# Substitutions in an antibody Fv against a NIPSNAP domain protein

The target is a NIPSNAP domain-containing protein from Pseudonocardiaceae: MEFRCIKVRLHPGRRARAVEWMRSFGERYSEAVEAMNNNGLRHEVVFLGSDADGDYLLMMQASDDFAATTRAFLNSTLPIDREALAVLDDIGERGQELPVLVQLHANE

The starting Fv, with heavy (H:) and light (L:) chains each numbered sequentially and target residues left unprefixed: VH: EVQLLESGGGLVQPGGSLRLSCAASGLTDYLQIMTWVRQAPGKGLEWVSGIRLRGGKTYYADSVKGRFTISRDNSKNTLYLQMNSLRAEDTAVYYCAKVFLFTNFFEYWGQGTLVTVSS VL: DIQMTQSPSSLSASVGDRVTITCRSSQGIEISLAWYQQKPEKAPQSLIYAASRLASGVPSRFSGSGSGTDFTLTISNLQPEDFATYYCQQTLSSPPTFGGGTKVEIK

Folding the sequences together gives this model.
């Protein structure tokens, strides 16, 4: 299990669209899980933040193979994935991967 | 699979013009950035220009601003580099490359096309 | 612009050796660092991104490490096909900039 965090800087004025898009996954939960199973994404948590340069999303993800996951997402024919690609392209200015400093897993 | 093939290189005199093409396949419409990177004979790599395929925002190295223009033909999946006011220092192999998402990592490269600027 | 400095400019090694190439940026770039391999008369090929993530199809004998300004590419168990020139590149900001390259030659 590998983890990554992607900081997606939003274009000015796109905060509301980003929030609307993210909340839609709660209403479309089973569809979102199907998409995650299709690309191998094991976990995703998305945070919204702001700084002097504007708004951003932090997308924390877990996968066993991020190269395969990313390729499957980009080539997906699932409607929820096609929408996600379009929204990201519309609202996202640039992406930057942040360093993982520590990875801890508690035993059950 | 992404496949990139450059063409249009050749011999040109200083002050001349040349148009490079990059035929691309396997691209999607979203989160795609295409670039040109060049390599002078026996030298290292230098980024030249980039374009975000959706929306068309363009970027240029200072060494080529005002002389080179990057563009695309959406209907043909073709990337162009119009090179004007060519100089001897523009002599290089020019590579077309596809960027990973909207980062600056050049994931896929073409085979290159040689541009020689010589009197 | 962020300047990238590689060292050494060249090295000689034997098949089976472990080699290390270093790359330094003129300012902090966190893990926004890529490595490329270029064989003679061929196009560059992607090798590593985000300082340590292998590109698709890259053998596990390649590894990358580092964060901030100091980065390394390590090739363990060097193979005949690994004799090439290696370039680092910062991926943080525009313009993307490359190191000067490190040529790995057979001893």
């Amino acid at each position: 299990m590998e983890f990554r965090c992607i900081k997606v800087r939003l274009h000015p004025g796109r905060r509301a669209r980003a929030v609307e898009w993210m909340r839609s996954f709660g209403e479309r939960y089973s569809e979102a899980v199907e998409a995650m199973n299709n690309n191998g994404l094991r976990h995703e948590v998305v945070f919204l933040g702001s700084d002097a340069d504007g708004d951003y999303l932090l997308m924390m993800q877990a996968s066993d193979d991020f190269a395969a996951t990313t390729r499957a997402f980009l080539n997906s024919t699932l409607p929820i994935d096609r929408e996600a690609l379009a929204v990201l392209d519309d609202i996202g200015e640039r992406g930057q991967e942040l360093p993982v400093l520590v990875q801890l897993h508690a035993n059950e | 699979e992404v496949q990139l093939l450059e063409s249009g290189g050749g011999l040109v005199q200083p002050g001349g013009s040349l148009r490079l093409s990059c035929a691309a396949s396997g691209l999607t419409d979203y989160l795609q950035i295409m670039t040109w990177v060049r390599q002078a004979p026996g030298k290292g790599l230098e980024w030249v220009s980039g374009i975000r395929l959706r929306g068309g925002k363009t970027y240029y190295a200072d060494s080529v601003k005002g002389r080179f223009t990057i563009s695309r033909d959406n209907s043909k999946n073709t990337l162009y580099l119009q090179m004007n006011s060519l100089r001897a220092e523009d002599t290089a192999v020019y590579y077309c490359a596809k960027v990973f998402l909207f980062t600056n990592f050049f994931e896929y490269w073409g085979q290159g096309t040689l541009v020689t600027v010589s009197s | 612009d962020i300047q990238m400095t590689q060292s050494p400019s060249s090295l000689s090694a034997s098949v089976g050796d472990r080699v290390t190439i270093t790359c330094r940026s003129s300012q902090g770039i966190e893990i926004s660092l890529a490595w490329y391999q270029q064989k003679p008369e061929k196009a560059p090929q992607s090798l590593i991104y985000a300082a340590s993530r292998l590109a698709s199809g890259v053998p596990s004998r390649f590894s990358g490490s580092g964060s901030g300004t100091d980065f390394t590419l390590t090739i363990s168990n060097l193979q005949p096909e690994d004799f090439a020139t290696y370039y680092c590149q910062q991926t943080l900001s525009s313009p993307p900039t490359f190191g000067g390259g490190t040529k790995v030659e057979i001893k």

All structures and binding changes here are computational predictions, not measurements.

## Step 1: H:F100Y + L:E30R

With H:F100Y + L:E30R, predicted binding falls far below that of the starting design, which remains the parent. In the parent, H:Phe100 in CDR-H3 rests on Thr70, while L:Glu30 in CDR-L1 hydrogen-bonds to Gln96 and lies against Pro99. The variant cannot be placed reliably on the target, so its contacts offer no explanation.

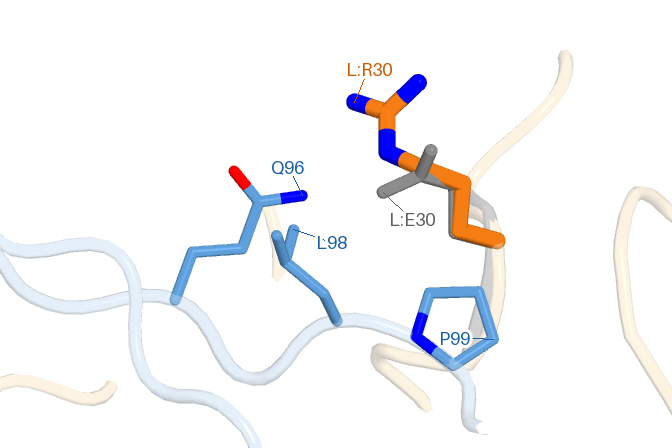
L:E30R is overlaid on the parent's pose near Gln96, Leu98 and Pro99, with the old side chain gray, the new one orange and target residues blue. These views use one predicted model apiece and draw its polar contacts as dashes; a bond that most other predictions lack is treated as absent in the text.

## Step 2: H:T28I + L:L92N

H:T28I + L:L92N leaves predicted binding essentially unchanged, and the parent stays. In CDR-H1, H:Ile28 packs against Leu74, which threonine only grazed. In CDR-L3, L:Asn92 trades leucine's packing on Gln96 for a hydrogen bond. Both contacts are chemically sensible, but together they bring no net gain.

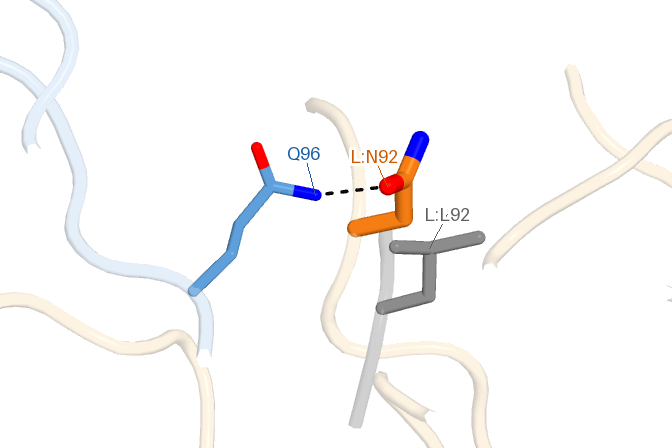
L:L92N is shown beside Gln96.

## Step 3: H:D29P + L:P96R

H:D29P + L:P96R improves predicted binding and becomes the parent. The direct contacts say little: H:Pro29 only brushes Asp89, as aspartate did, and neither residue at L:96 touches the target consistently. Removing a negative charge near Asp89 may help, as may altered loop geometry. H:Thr28 and H:Phe100 now pack against Leu74, H:Leu101 shifts from Leu74 to Arg94, and H:Phe102 leaves Gly92 and Arg94.

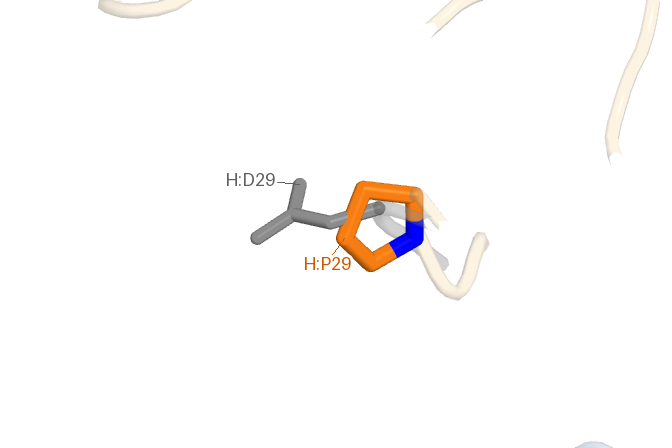
H:D29P is shown with no target residue close enough to draw.

## Step 4: L:R53Y + L:L92Y

The L:R53Y + L:L92Y variant scores below the parent and is dropped. L:Arg53 in CDR-L2 bridges two acidic strand residues, Glu2 and Glu97, and hydrogen-bonds to the Phe3 backbone. Tyrosine has no charge to offer and merely skims this patch, which probably explains much of the loss. L:Tyr92 also loosens the contact with Gln96, and L:Ser56 loses its hydrogen bond to Arg71.

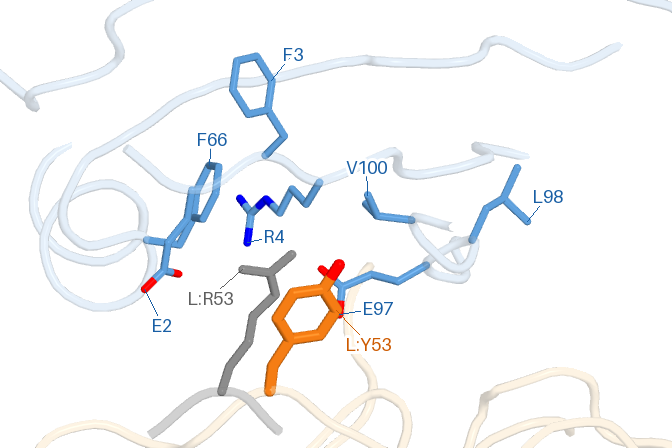
L:R53Y is shown among Glu2, Phe3, Arg4 and Glu97.

## Step 5: L:L54F + L:S56E

Predicted binding holds steady with L:L54F + L:S56E, so neither is kept. These CDR-L2 residues lie toward the target's helical surface. L:Phe54 just reaches Ala67, where leucine had no lasting contact, and L:Glu56 replaces serine's hydrogen bond to Arg71 with packing and a salt bridge. The cost of stripping water from the charges may offset their attraction.

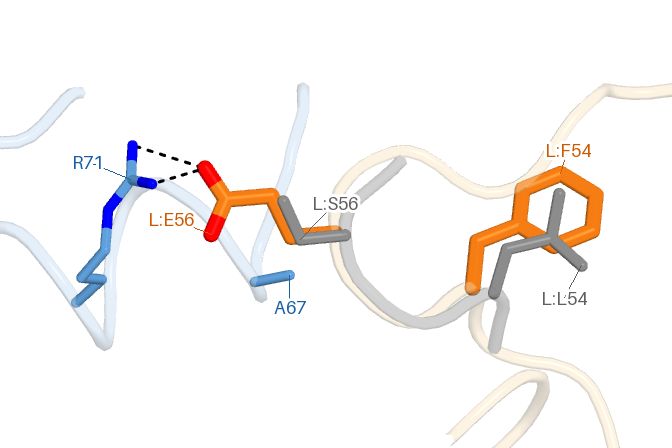
L:L54F + L:S56E is shown with Ala67 and Arg71.

## Step 6: H:L101I + L:E30L

H:L101I + L:E30L is predicted to boost binding, and both substitutions carry forward. H:Leu101 lay against Arg94, whereas H:Ile101 makes a main-chain hydrogen bond with Gly95. Its β-branched side chain may favor an extended backbone suited to pairing with that strand. L:Leu30 gives up the hydrogen bond to Gln96 but keeps Pro99, a natural partner for a nonpolar group. H:Phe102 also picks up Met59. Either substitution could account for the gain.

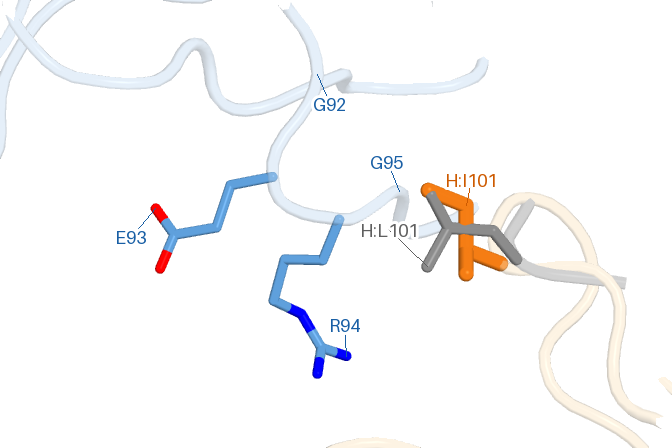
H:L101I is shown along Gly92, Glu93, Arg94 and Gly95.

## Step 7: H:I101T + L:R53M

Predicted binding is much weaker with H:I101T + L:R53M, and the parent stands. L:Met53 still touches Glu2, but both salt bridges, the Phe3 hydrogen bond and the packing on Phe66 and Glu97 disappear, as does the L:Ser56 bond to Arg71. Length alone apparently cannot replace arginine's charge. H:Thr101 loses the Gly95 hydrogen bond despite being β-branched, so branching alone does not secure it.

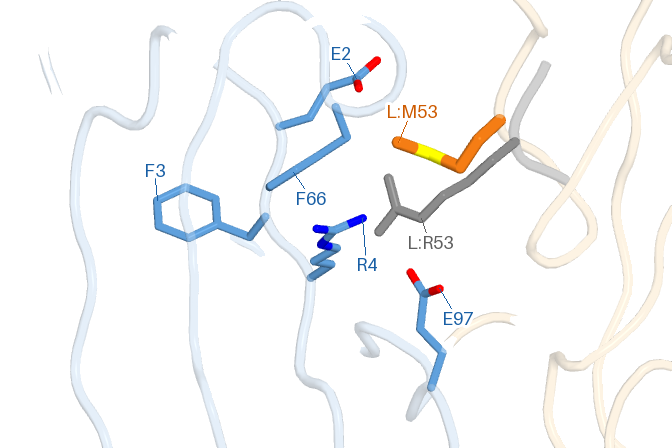
L:R53M is shown with Glu2, Phe3, Phe66 and Glu97.

## Step 8: H:Y30G + H:I101L

H:Y30G + H:I101L sharply reduces predicted binding and is discarded. H:Tyr30 in CDR-H1 covers Leu85, Ala86 and Asp89 on a target helix. Glycine leaves that surface largely bare and probably loosens the loop, although H:Leu31 now reaches Leu85. Restoring H:Leu101 also costs the Gly95 hydrogen bond, so two separate contact sites weaken together.

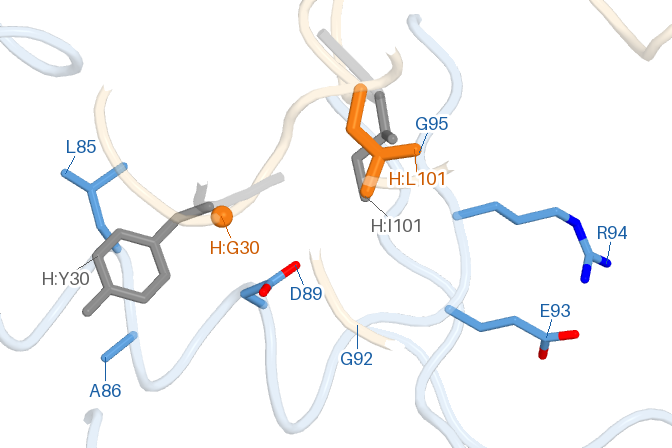
H:Y30G + H:I101L is shown with Leu85, Ala86, Asp89, Arg94 and Gly95.

## Step 9: L:R53D + L:S93R

L:R53D + L:S93R scores far below the parent, which is retained. L:Asp53 forfeits arginine's whole network and puts a negative charge beside Glu97. Since L:93 in CDR-L3 has no persistent target contact as serine or arginine, the charge reversal is the likelier cause.

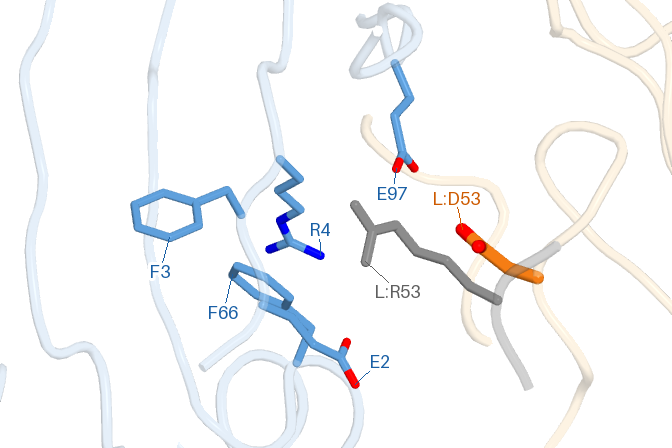
L:R53D is shown near Glu2, Phe3, Arg4 and Glu97.

## Step 10: H:G26L + L:L92I

H:G26L + L:L92I makes no appreciable difference to predicted binding and is set aside. H:Leu26 in CDR-H1 loses glycine's glancing contact with Asn75, while L:Ile92 packs against Gln96 as leucine does. The L:Ser56 hydrogen bond to Arg71 disappears here too, suggesting that it is dispensable.

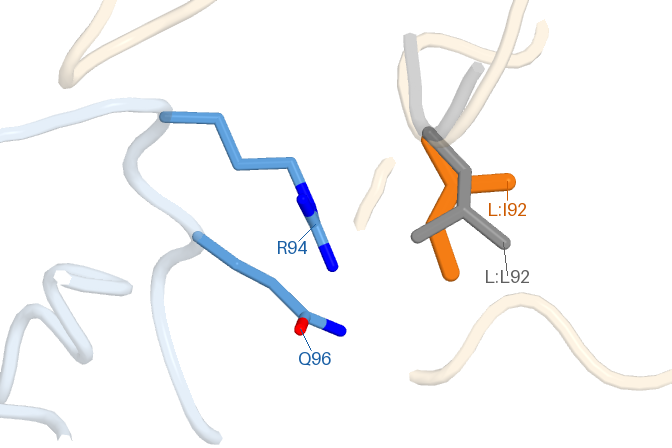
L:L92I is shown with Arg94 and Gln96.

## Step 11: H:T103D + H:N104H

Predicted binding is reduced by H:T103D + H:N104H, so the parent keeps its CDR-H3. H:Asp103 only grazes Arg4, like threonine, and forms no salt bridge. H:His104 loses asparagine's hydrogen bond to the Gly95 backbone, perhaps because the ring cannot match the amide's geometry. L:Tyr49 gains contacts with Ala67, but H:Phe102 leaves Met59 and L:Arg53 no longer packs against Glu97.

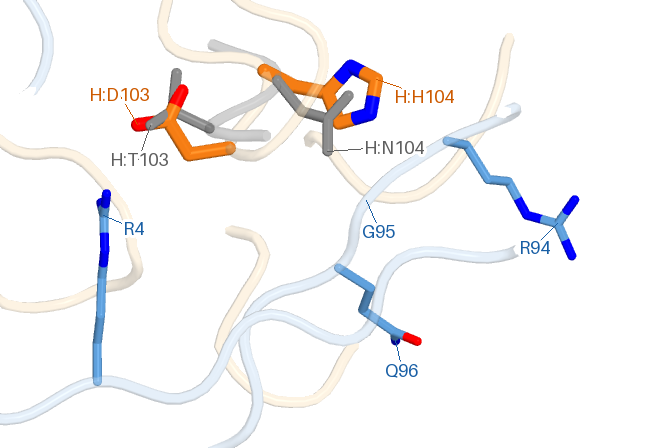
H:T103D + H:N104H is shown with Arg4, Arg94, Gly95 and Gln96.

## Step 12: H:T28F + H:N104Y

H:T28F + H:N104Y gives weaker predicted binding and is not adopted. H:Phe28 gives up threonine's packing on Leu74 for a faint contact with Arg82. H:Tyr104 lies against Arg94 but loses the Gly95 hydrogen bond. Both ring replacements at H:104 break that bond, which suggests the strand favors a compact amide here, though neither is tested alone.

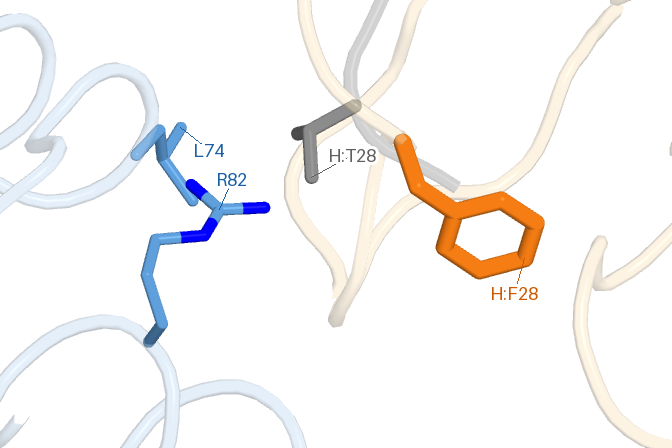
H:T28F is shown with Leu74 and Arg82.

## Step 13: H:P29A + H:Y30L

The H:P29A + H:Y30L pair is predicted to diminish binding, and the parent is kept. H:Leu30 reaches the same three helix residues as tyrosine, while H:Ala29 loses only a slight touch on Asp89. A smaller side chain and a less rigid CDR-H1 may seat the Fv less well: the H:Thr28 contact with Leu74 and the H:Phe102 contact with Met59 both vanish.

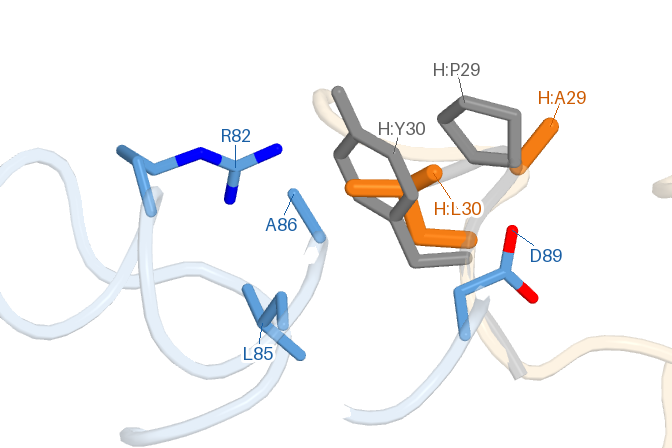
H:P29A + H:Y30L is shown with Arg82, Leu85, Ala86 and Asp89.

## Step 14: H:T103A + L:S56G

With H:T103A + L:S56G, the design scores below the parent and goes no further. H:Ala103 loses a marginal contact with Arg4, and L:Gly56 cannot hydrogen-bond to Arg71, a bond that seemed expendable in step 10. H:Ile101 also loses its pairing with Gly95, and H:Phe102 moves from Met59 to Gly95. Threonine may help shape CDR-H3, but the contacts leave the cause uncertain.

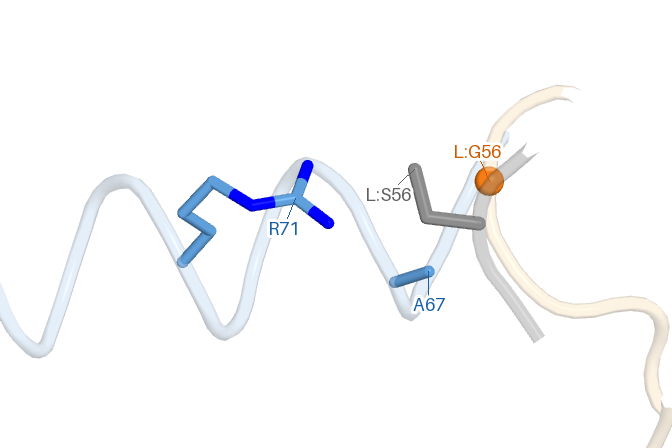
L:S56G is shown near Ala67 and Arg71.

## Step 15: H:F100Y + L:Y49W

Predicted binding is about the same after H:F100Y + L:Y49W, leaving the parent in place. H:Tyr100 keeps phenylalanine's packing on Thr70 and Leu74. The framework residue L:Trp49 settles against Phe66 and Ala67, which tyrosine only brushed, possibly offsetting the loss of the H:Ile101 bond to Gly95 and the H:Phe102 contact with Met59. Tolerance of H:Tyr100 here casts suspicion on L:E30R in step 1, although the parents differ.

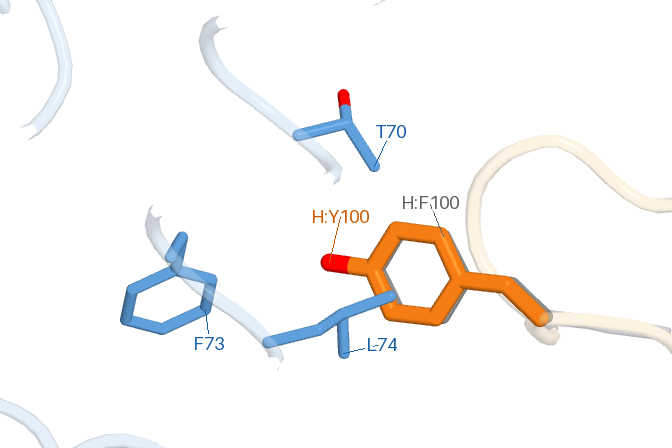
H:F100Y is shown with Thr70, Phe73 and Leu74.

## Step 16: H:R54D + L:L30G

H:R54D + L:L30G causes a large drop in predicted binding and is rejected. H:Arg54 in CDR-H2 forms a salt bridge with Asp89, and aspartate stays against that residue with a repelling charge. L:Gly30, meanwhile, has no side chain to cover Pro99. Both changes plausibly contribute.

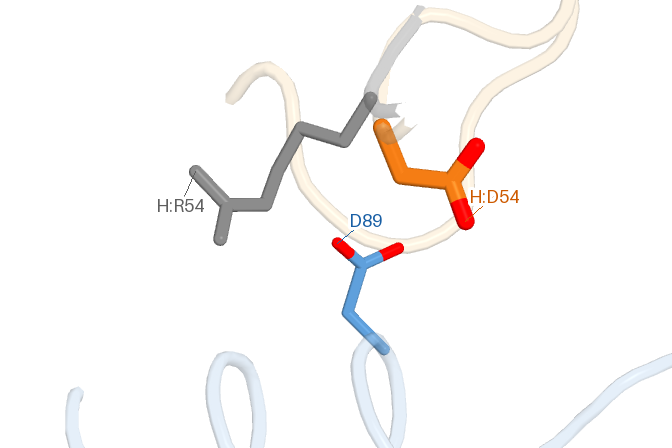
H:R54D is shown beside Asp89.

## Step 17: H:T28S + H:Y108I

H:T28S + H:Y108I scores level with the parent and is not carried forward. Without threonine's methyl group, H:Ser28 only skims Leu74, and H:Ile108 in CDR-H3 loses tyrosine's faint contact with Arg71. Neither contact seems to matter much, consistent with the tolerance of H:Ile28 in step 2.

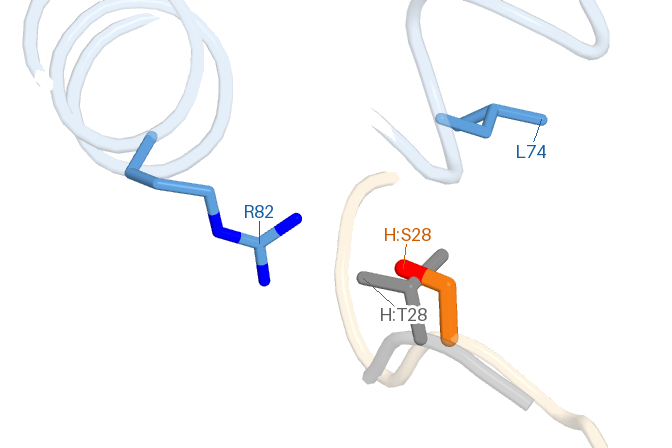
H:T28S is shown with Leu74 and Arg82.

## Step 18: H:V99E + H:F102L

Predicted binding is stronger with H:V99E + H:F102L, and both are kept. H:Val99 had no stable target contact, but glutamate forms a salt bridge with Arg94, which H:Asn104 now also packs against and hydrogen-bonds to. H:Leu102 retains Ile6 while giving up phenylalanine's contacts with Val8, Met59 and Leu88. The network around Arg94 is the more obvious source of the gain, though the smaller leucine may help the loop settle.

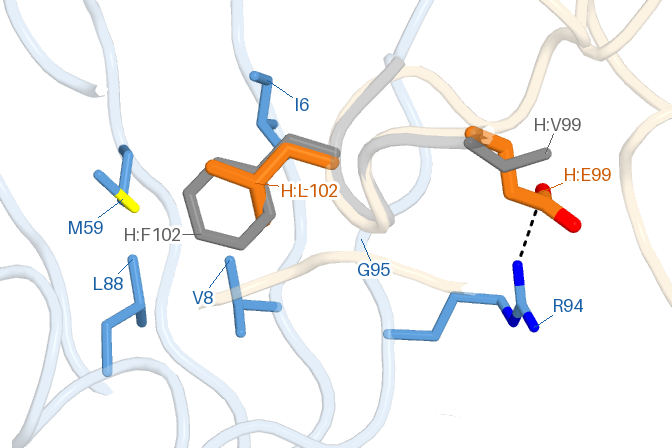
H:V99E + H:F102L is shown with Ile6, Val8, Met59, Leu88, Arg94 and Gly95.

## The resulting design

The best design carries H:D29P + H:V99E + H:L101I + H:F102L + L:E30L + L:P96R. Its interface is confidently modelled, and its predicted binding is far stronger than the starting design's.

Final sequence: VH: EVQLLESGGGLVQPGGSLRLSCAASGLTPYLQIMTWVRQAPGKGLEWVSGIRLRGGKTYYADSVKGRFTISRDNSKNTLYLQMNSLRAEDTAVYYCAKEFILTNFFEYWGQGTLVTVSS VL: DIQMTQSPSSLSASVGDRVTITCRSSQGILISLAWYQQKPEKAPQSLIYAASRLASGVPSRFSGSGSGTDFTLTISNLQPEDFATYYCQQTLSSPRTFGGGTKVEIK

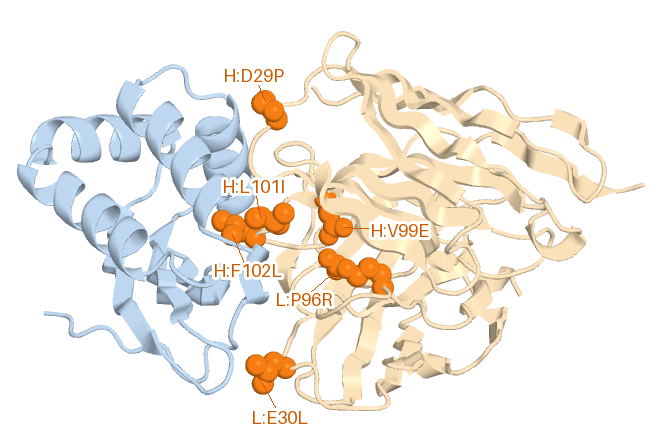
The final complex has the target in pale blue and the binder in pale orange, with side chains that differ from the start as orange spheres.

## What this target wants from a binder

Every step combines two substitutions, so individual preferences are inferences. Most clearly, the predictions favor positive charge at two acidic sites. L:Arg53 pairs with Glu2 and Glu97, while H:Arg54 and the untested H:Arg52 pair with Asp89. H:Arg52 also hydrogen-bonds to the backbone of Asp89, Gly92 and Glu93.

Along the strand at Arg94 and Gly95, the predictions favor an acid at H:99, isoleucine with its main-chain hydrogen bond at H:101, and asparagine at H:104. L:Arg96 ends up near the like-charged Arg94, so its own value is uncertain.

Nonpolar packing completes the interface. H:Tyr30 and H:Leu31 cover the helix around Leu85 and Leu88, an aromatic at H:100 meets Thr70 and Leu74, H:Leu102 touches Ile6, and L:Leu30 and L:Ile31 lie against Pro99. Proline at H:29 may support the CDR-H1 contacts.

The predictions disfavor neutral or acidic residues at L:53, an acid at H:54, rings at H:104, glycine at H:30 or L:30, and possibly arginine at L:30. Extra peripheral contacts with Leu74, Arg71 or Ala67 bring no evident gain in predicted binding.